# Designing an antibody Fv against a Lichtheimia translocase subunit

This site poses a mixed chemical problem. On a mostly helical surface, greasy side chains lie close to lysines, acidic residues and an asparagine. A binder has to cover the nonpolar parts without stranding polar groups that would otherwise bond with water. The target is a mitochondrial import inner membrane translocase subunit from Lichtheimia, possibly just one domain of it.

Target sequence: MADGEQGLPGGLGGVSTDPTTPKQTVDDYLKQYGGPNSALSKNCDPECSAAADEQKRQECYKTCIKAIAPLMDLPEPQF

Starting Fv: VH: EVQLVESGGGLVQPGGSLRLSCAASGFTFSSSVMTWVRQAPGKGLEWIGYISVRSGTTYYASWAKSRSTISRDTSKNTVYLQMGSLRAEDMAVYYCARGYLDSIGTMDAWGQGTTVTVSS VL: AIRMTQSPSSFSASTGDRVTITCQASESISAYLSWYQQKPGKAPKLLIYYTNNLASGVPSRFSGSGSGTDFTLTISSLQPEDFATYYCAQPRFSYGLTIVFGGGTKVEIK

The two are predicted to dock like this:
């Protein structure tokens, strides 16, 4: 996949709701909409970055992103 | 300057309902997150719920979820709290507050509150 | 569900005293803790957010610290206007978006 392409193309922003399409990951969502200066990360990181293991971290971020995304006018996640 | 003015408190009978209003001014209401918090006489603060003014998305404390509705009217810069099946423990001062978008659980502006009294 | 326990529930102090108030979470939390001041008959006022950031207009004698389960609010030299009740609060996303307040700490004049 040619990167001039995609330096993370808007395809992630166009997440499919079709049940046969691969689901978006938490890390993909955070890479596209997160970052230390983003409202998303400022709200989710304090609790979720301190999770005890990766499974708990993933569930924390899924819950937080689903709650925060509509408040920040971000796309609904397709986890 | 930022102002939040609650109204609609008063005397309510057990089993009754309340509808409180919070009129907002001095900031961009349409992109804000608004919160209801209550305080029973002599007691601490208790969170009721949130609303995103833009989307209308709401979140409630577990105890409030079954009998509370938070709504808004963007044309009036107003947030509402409706609560039914009122009990003695619902007697409180009810505050509205503005959430800080980078720290949603942080309430950076508060109204002076409206008092709900539940009679016997 | 997470609980926030404040200590002490009340205490007496003199003007000029260094005052420390503790907020303890029942589970490990992060820096996403805020502190509020409330005077009798008044609405709460934000003092501190993100554990140690002063809100606008808050005097520098107020400070916050902590991590994990243990957080503190410190008043370095208590002033007459600081006699009030103090609340900590933390949002949680593990149970949906919720906010949990501590039970409050009342600071009274000695």
């Amino acid at each position: 996949m040619a990167d001039g392409e995609q330096g993370l193309p808007g395809g992630l922003g166009g997440v499919s709701t079709d049940p046969t399409t691969p689901k978006q990951t938490v890390d993909d969502y955070l890479k596209q909409y997160g970052g230390p200066n983003s409202a998303l990360s400022k709200n989710c990181d304090p609790e979720c970055s301190a999770a005890a293991d990766e499974q708990k971290r993933q569930e924390c971020y899924k819950t937080c992103i689903k709650a925060i995304a509509p408040l920040m006018d971000l796309p609904e996640p397709q986890f | 300057e930022v102002q939040l003015v609650e109204s609609g408190g008063g005397l309510v009978q057990p089993g009754g309902s309340l509808r409180l209003s919070c009129a907002a001014s001095g900031f961009t209401f349409s992109s804000s997150v608004m919160t209801w918090v209550r305080q029973a006489p002599g007691k601490g603060l208790e969170w009721i719920g949130y609303i995103s003014v833009r989307s209308g998305t709401t979140y409630y404390a577990s105890w409030a979820k079954s009998r509370s509705t938070i709504s808004r009217d963007t044309s009036k810069n107003t947030v509402y709290l409706q609560m039914g099946s009122l009990r003695a423990e619902d007697m409180a001062v009810y505050y509205c507050a503005r959430g800080y978008l980078d720290s949603i659980g942080t309430m950076d502006a508060w109204g002076q509150g409206t008092t709900v009294t539940v009679s016997s | 569900a997470i609980r926030m326990t404040q200590s002490p529930s009340s205490f007496s102090a003199s003007t000029g005293d260094r005052v420390t108030i503790t907020c303890q979470a029942s589970e490990s939390i992060s820096a996403y803790l805020s502190w509020y001041q409330q005077k009798p008959g008044k609405a709460p006022k934000l003092l501190i957010y993100y554990t140690n950031n002063l809100a606008s207009g808050v005097p520098s004698r107020f400070s916050g610290s902590g991590s994990g389960t243990d957080f503190t609010l410190t008043i370095s030299s208590l002033q007459p206007e600081d006699f009030a009740t103090y609340y900590c609060a933390q949002p949680r996303f593990s149970y949906g978006l919720t906010i949990v307040f501590g039970g409050g700490t009342k600071v009274e004049i000695k």

All structures and binding changes here are computed predictions, not observations. HC and LC mark the binder's heavy and light chains, each numbered sequentially, and residues without a chain label belong to the target. Each mutant is compared with the parent, the best design so far.

## CDR-H2 and its neighbours

If the HC R54K/L101I mutant were made, would it lose its grip on the target?

Prediction: No, its grip stays about the same. In the parent, HC R54 forms a salt bridge with D73, and the backbone of HC L101 hydrogen-bonds to N43. The mutations preserve charge and nonpolar character respectively, which may explain the tie, but the mutant's placement is too uncertain to say whether either contact survives. The parent stays.

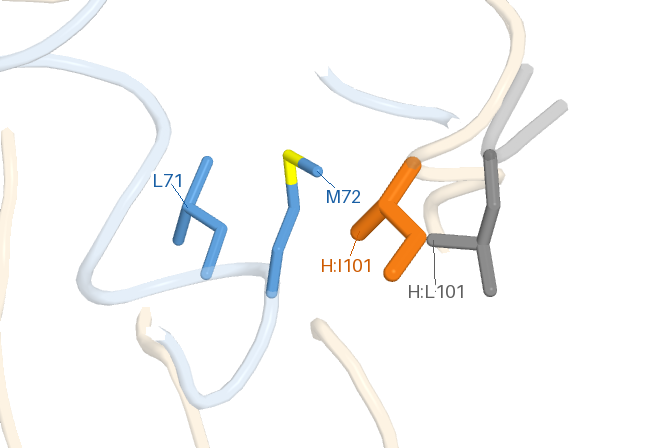
HC L101I near target L71 and M72, with the old side chain gray, the new one orange and target residues blue. Dashes in these pictures mark polar contacts in a single prediction; a bond that most other predictions lack is treated as absent in the text.

How does HC S52M/Y59V/L101W change affinity for the target?

Prediction: It probably lowers it, so the parent stays. HC S52 rests against L71, while HC Y59 lies on A67 and hydrogen-bonds to its backbone. Valine cannot supply that side-chain bond, and methionine and tryptophan need more room than the residues they replace. No reliable bound structure emerges to separate these possibilities.

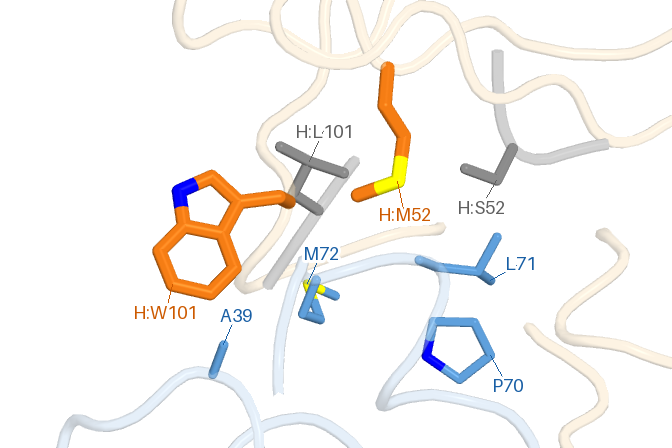
HC L101W and S52M with target A39, P70, L71 and M72.

With HC V53L and LC A31I, does the binder become less sticky toward the target?

Prediction: No, it becomes stickier, and this mutant becomes the parent. HC V53 has no lasting contact, but leucine reaches M72. LC A31 only grazes P46, whereas isoleucine sits against it. Both mutations plausibly help by covering nonpolar surface. The binder also shifts, bringing HC Y59 onto L71 and breaking the salt bridge between HC R54 and D73.

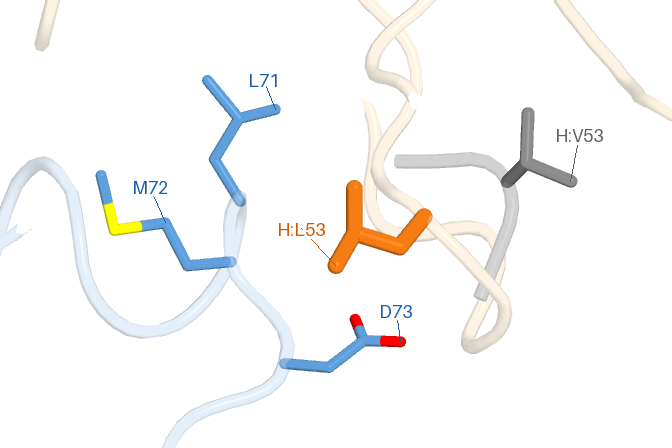
HC V53L beside target L71, M72 and D73, with the old binder overlaid on the new pose.

What happens to binding when the binder carries HC R54S/G105P and LC T98K?

Prediction: Binding probably improves, and all three mutations carry forward. HC R54 now hydrogen-bonds to D73 only through its backbone. Serine keeps that bond and adds one from its hydroxyl, suggesting that a short donor suits this aspartate. HC P105 brushes N43, and LC 98 has no stable contact either way. The binder moves again, placing HC Y100 against L71 and M72 while losing the backbone bonds from HC L101 and I104 to N43, so serine cannot take sole credit.

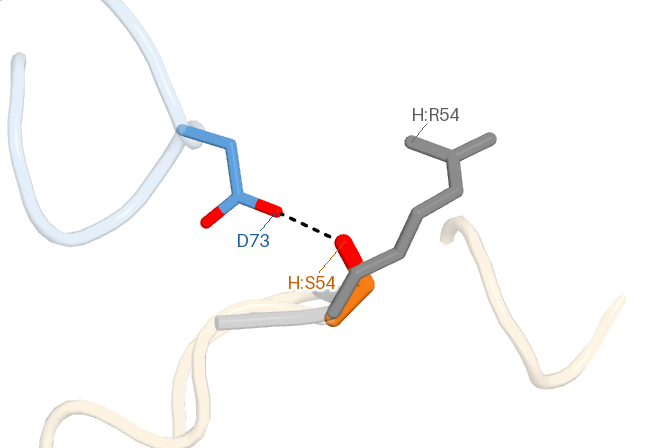
HC R54S beside target D73.

## The helical surface around N43 and E47

Would the LC I29A/Y32Q/Y95G mutant lose its grip on the target?

Prediction: No, its grip tightens, making it the new parent. LC Y32 covers N43, P46 and E47 and hydrogen-bonds to the backbones of N43 and E47. Glutamine gives up the ring's packing but keeps the bond to N43. LC A29 newly skims E47, and LC 95 has no lasting contact in either form. Meanwhile, HC L101 regains its N43 bond and meets A39, while HC Y100 leaves L71. The smaller side chains may let the loops settle better together.

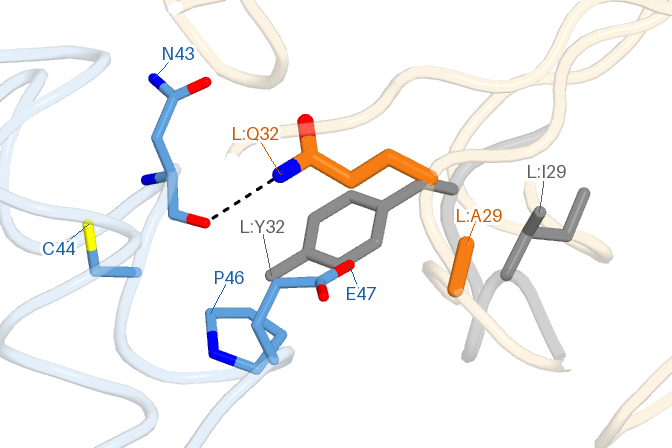
LC Y32Q and I29A with target N43, C44, P46 and E47.

How does HC Y100S/L101P with LC R92D change affinity?

Prediction: It probably leaves it about unchanged, and the parent stays. Proline trades the HC L101 contacts for glancing ones with A39, K42 and N43, and LC I31 loses its backbone bond to E47. Neither HC 100 nor LC 92 holds the target before or after. LC R92 pairs with E47 in the starting design but no longer does here, which may be why reversing its charge is tolerated.

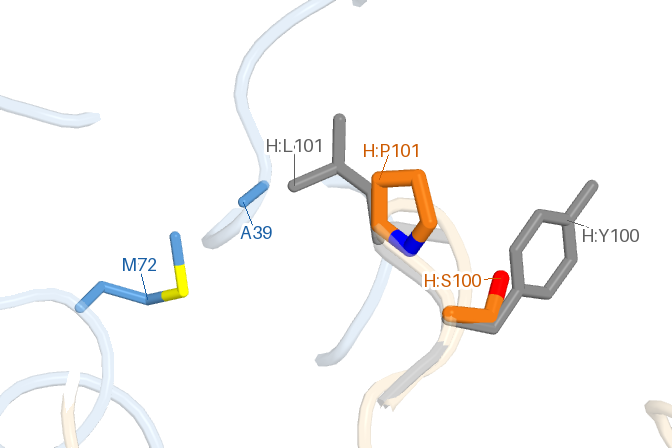
HC L101P and Y100S with target A39 and M72.

With HC I51P/D102T and LC S94N, does the binder become less sticky?

Prediction: Yes, far less sticky, so the parent stays. HC D102 forms a salt bridge with K42, which neutral threonine cannot replace. HC I51 and LC S94 only graze L71 and T63 respectively, but proline could distort the strand leading into CDR-H2. With no dependable model of the complex, both explanations remain tentative.

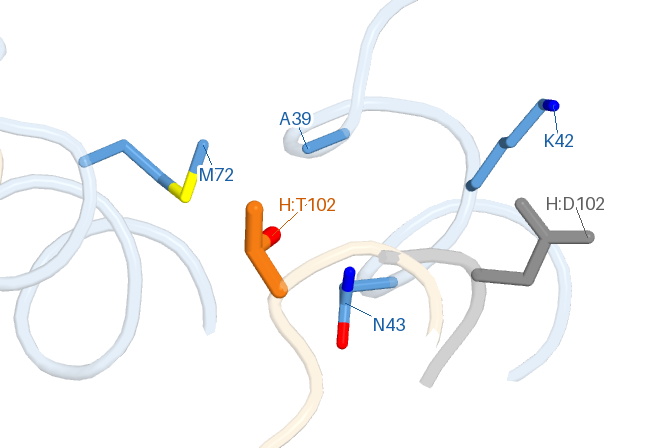
HC D102T near target A39, K42, N43 and M72, with the mutant overlaid on the parent's pose.

## The surroundings of L71

What happens to binding with HC Y50R/L53Q/S103V?

Prediction: Binding probably deteriorates sharply, and the parent is kept. HC L53 lies against M72 and D73 and shares a backbone-to-backbone hydrogen bond with L71. HC Y50 skims L71, and HC S103 skims N43. The mutant has no well-defined placement, but putting a charge and an amide beside the nonpolar L71 and M72 could be costly.

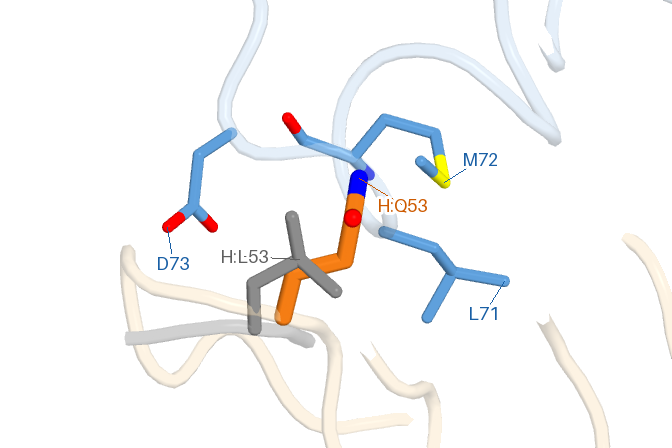
HC L53Q near target L71, M72 and D73, with the mutant overlaid on the parent's pose.

If HC Y50K/Y59R were combined with LC Y50N, would the binder lose its grip?

Prediction: Yes, its grip loosens greatly, so the parent stays. The binder shifts, and HC K50 gains a salt bridge with D73 along with packing and hydrogen bonding at L71. However, HC R59 bonds only to the P70 backbone, where tyrosine covers A67 and L71 and bonds to the K66 and A67 backbones. LC N50 merely brushes K42, where tyrosine covers P46 and bonds to the K42 and N43 backbones. HC V33, S52 and L53 also lose contacts with L71. A new ion pair apparently cannot repay all this.

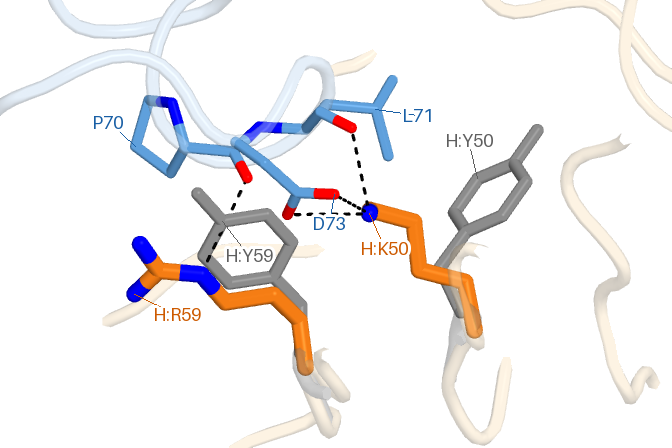
HC Y59R and Y50K with target P70, L71 and D73, with the old binder overlaid on the new pose.

## CDR-H3 and the adjoining loops

How does HC L101P with LC I99L change affinity?

Prediction: It probably leaves it much the same, and the parent stays. Proline loses leucine's packing against A39 but keeps the backbone bond to N43, presumably through its carbonyl, since it has no amide hydrogen. LC 99 makes no lasting contact either way, and HC Y50 settles onto L71. The leucine side chain at HC 101 thus seems dispensable.

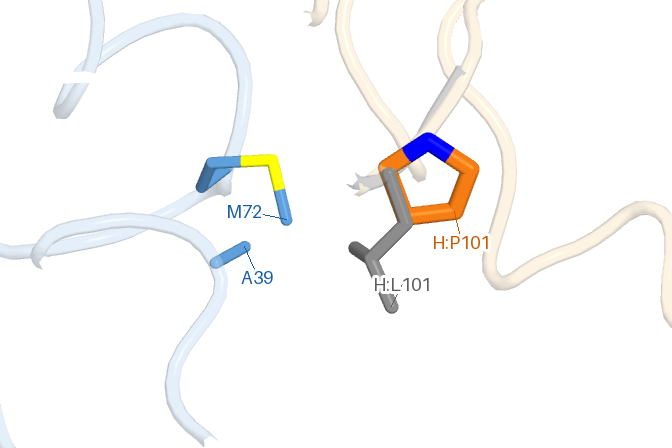
HC L101P near target A39 and M72.

With HC V33T/S54P/I104N, does the binder become less sticky?

Prediction: Yes, much less sticky, and the mutant is dropped. HC V33 touches L71, while HC I104 nestles against N43, I68 and M72. Threonine and asparagine bring polar groups into these largely greasy contacts. Proline removes both the hydroxyl and the amide hydrogen that HC S54 can offer D73. Any of these could matter, and no trustworthy structure distinguishes them.

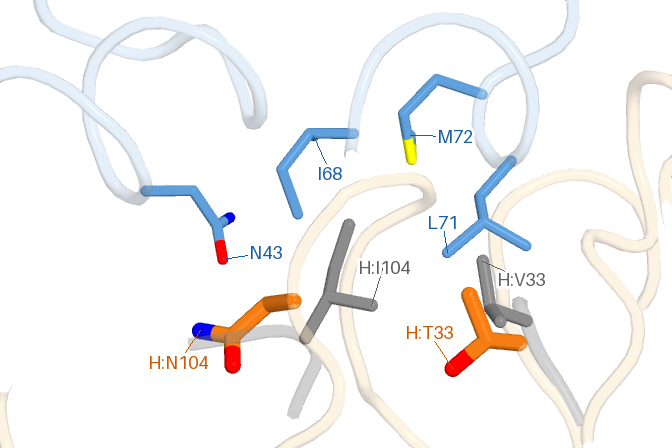
HC I104N and V33T near target N43, I68, L71 and M72, with the mutant overlaid on the parent's pose.

What happens to binding with HC Y50F/S52L and LC I31L?

Prediction: Binding probably deteriorates severely, so the parent stays. HC S52 fits against L71 and hydrogen-bonds to D73, whereas leucine is larger and has no hydroxyl. LC I31 covers P46 and E47, where different branching might fit poorly. HC Y50, which only grazes L71, loses its hydroxyl. These are inferences from the parent, because the mutant's position is unresolved.

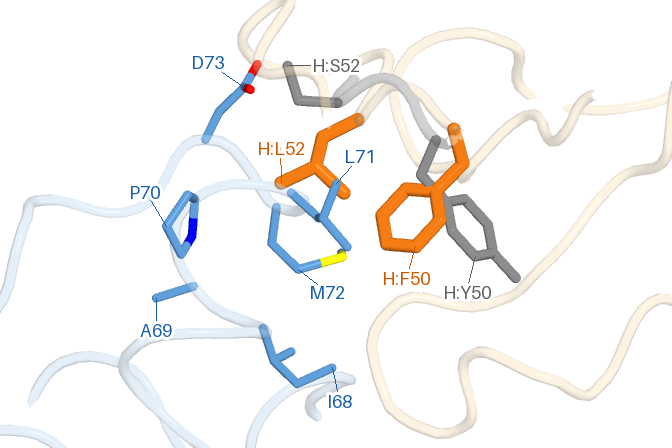
HC S52L and Y50F near target I68 through D73, with the mutant overlaid on the parent's pose.

Would the HC Y59E/L101Y mutant lose its grip?

Prediction: Yes, its grip loosens greatly, and the parent is kept. HC E59 holds none of tyrosine's contacts with K66, A67 and L71. A carboxylate can neither donate to backbone carbonyls nor cover nonpolar surface well. HC Y101 retains the A39 and N43 contacts and adds M72, so HC 59 is the likelier cause. Both LC I31 and LC Y50 also lose hydrogen bonds.

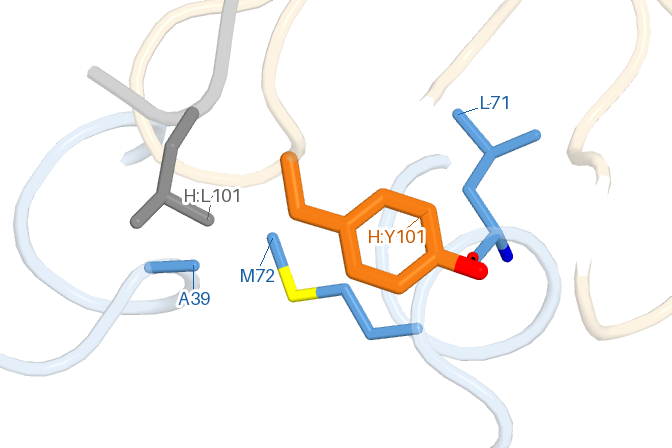
HC L101Y with target A39, L71 and M72.

## The LC loops and their HC partners

How does HC S54R with LC I31A/Q32Y change affinity?

Prediction: It probably lowers it, so the parent stays. All three mutations restore starting residues. HC R54 leans on M72 instead of bonding to D73, and HC L53 loses its hold on L71 and M72. LC A31 only skims P46 and E47, which isoleucine covers. LC Y32 packs more widely than glutamine and adds a bond to the C44 backbone, but this apparently does not compensate.

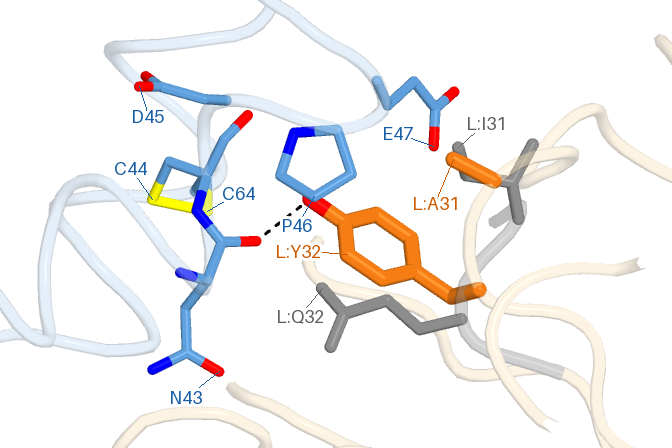
LC Q32Y and I31A with target N43 through E47 and C64.

With HC Y100S and LC T51I/N52S, does the binder become less sticky?

Prediction: No, it becomes stickier, and this mutant becomes the parent. None of these positions holds the target before or after. HC Y50 gains packing against L71, while HC D102 loses packing against K42. The contacts do not explain the gain, though an indirect effect on loop shape is possible. HC Y100S also appears in an earlier tie, so it cannot be credited alone.

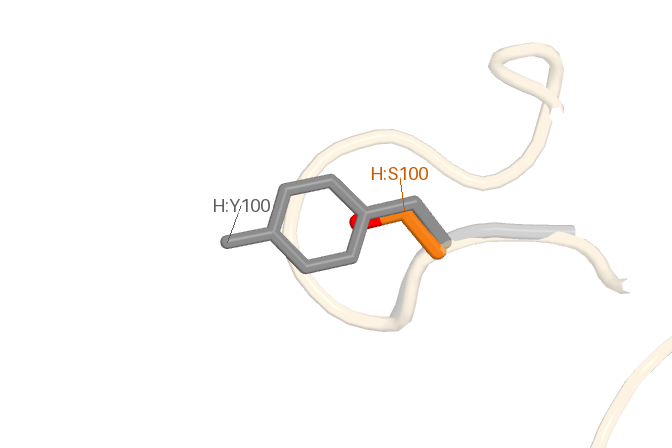
HC Y100S, with no target residue close enough to draw.

What happens to binding with HC I51M/L101F and LC F93E?

Prediction: Binding probably deteriorates sharply, and the parent stays. LC F93 spreads across E47, T63, C64, A67 and I68. Glutamate would remove that ring and place a negative charge near E47. HC I51 only brushes L71, and HC L101 binds N43 through its backbone, so LC 93 is the leading suspect, although no reliable structure confirms it.

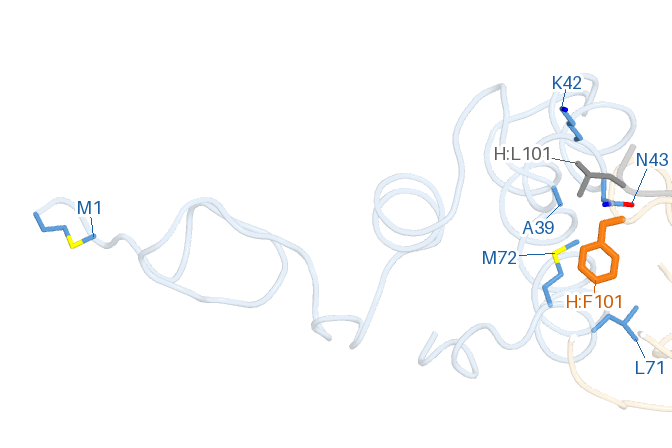
HC L101F near target M1, A39, K42, N43, L71 and M72.

## What this target wants

The best design carries HC V53L/R54S/Y100S/G105P and LC I29A/A31I/Y32Q/T51I/N52S/Y95G/T98K. It is predicted to bind far better than the starting Fv, with a confidently modelled interface.

Final Fv: VH: EVQLVESGGGLVQPGGSLRLSCAASGFTFSSSVMTWVRQAPGKGLEWIGYISLSSGTTYYASWAKSRSTISRDTSKNTVYLQMGSLRAEDMAVYYCARGSLDSIPTMDAWGQGTTVTVSS VL: AIRMTQSPSSFSASTGDRVTITCQASESASIQLSWYQQKPGKAPKLLIYYISNLASGVPSRFSGSGSGTDFTLTISSLQPEDFATYYCAQPRFSGGLKIVFGGGTKVEIK

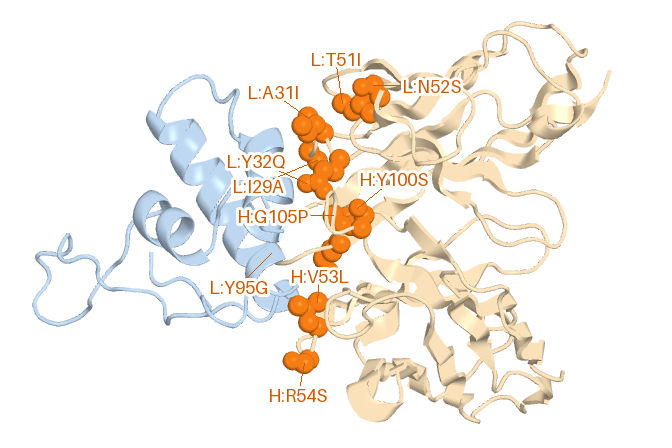
The final complex, with the target pale blue, the binder pale orange and side chains that differ from the start shown as orange spheres.

The predictions favor nonpolar cover for I68, L71 and M72, supplied by HC V33, L53 and I104 and LC L97, with aromatic rings at HC 50, HC 59 and LC 93. HC Y59 also bonds to the A67 backbone. Near D73 they favor small side chains: HC S54 and S55 donate hydrogen bonds, and HC S52 fits against L71.

Across the site, LC I31 and Y50 cover P46, LC S30 and Q32 hydrogen-bond to E47, and HC D102 pairs with K42. N43 is held by LC Q32 and the backbones of HC L101 and I104.

The predictions argue against charging the aromatic positions, making HC 33, 53 or 104 polar, enlarging HC 52, or putting proline at HC 51 or 54. HC 101 tolerates proline, while aromatics there appear only in mutants predicted to bind worse. Because every mutant combines mutations, these preferences are inferences rather than isolated effects.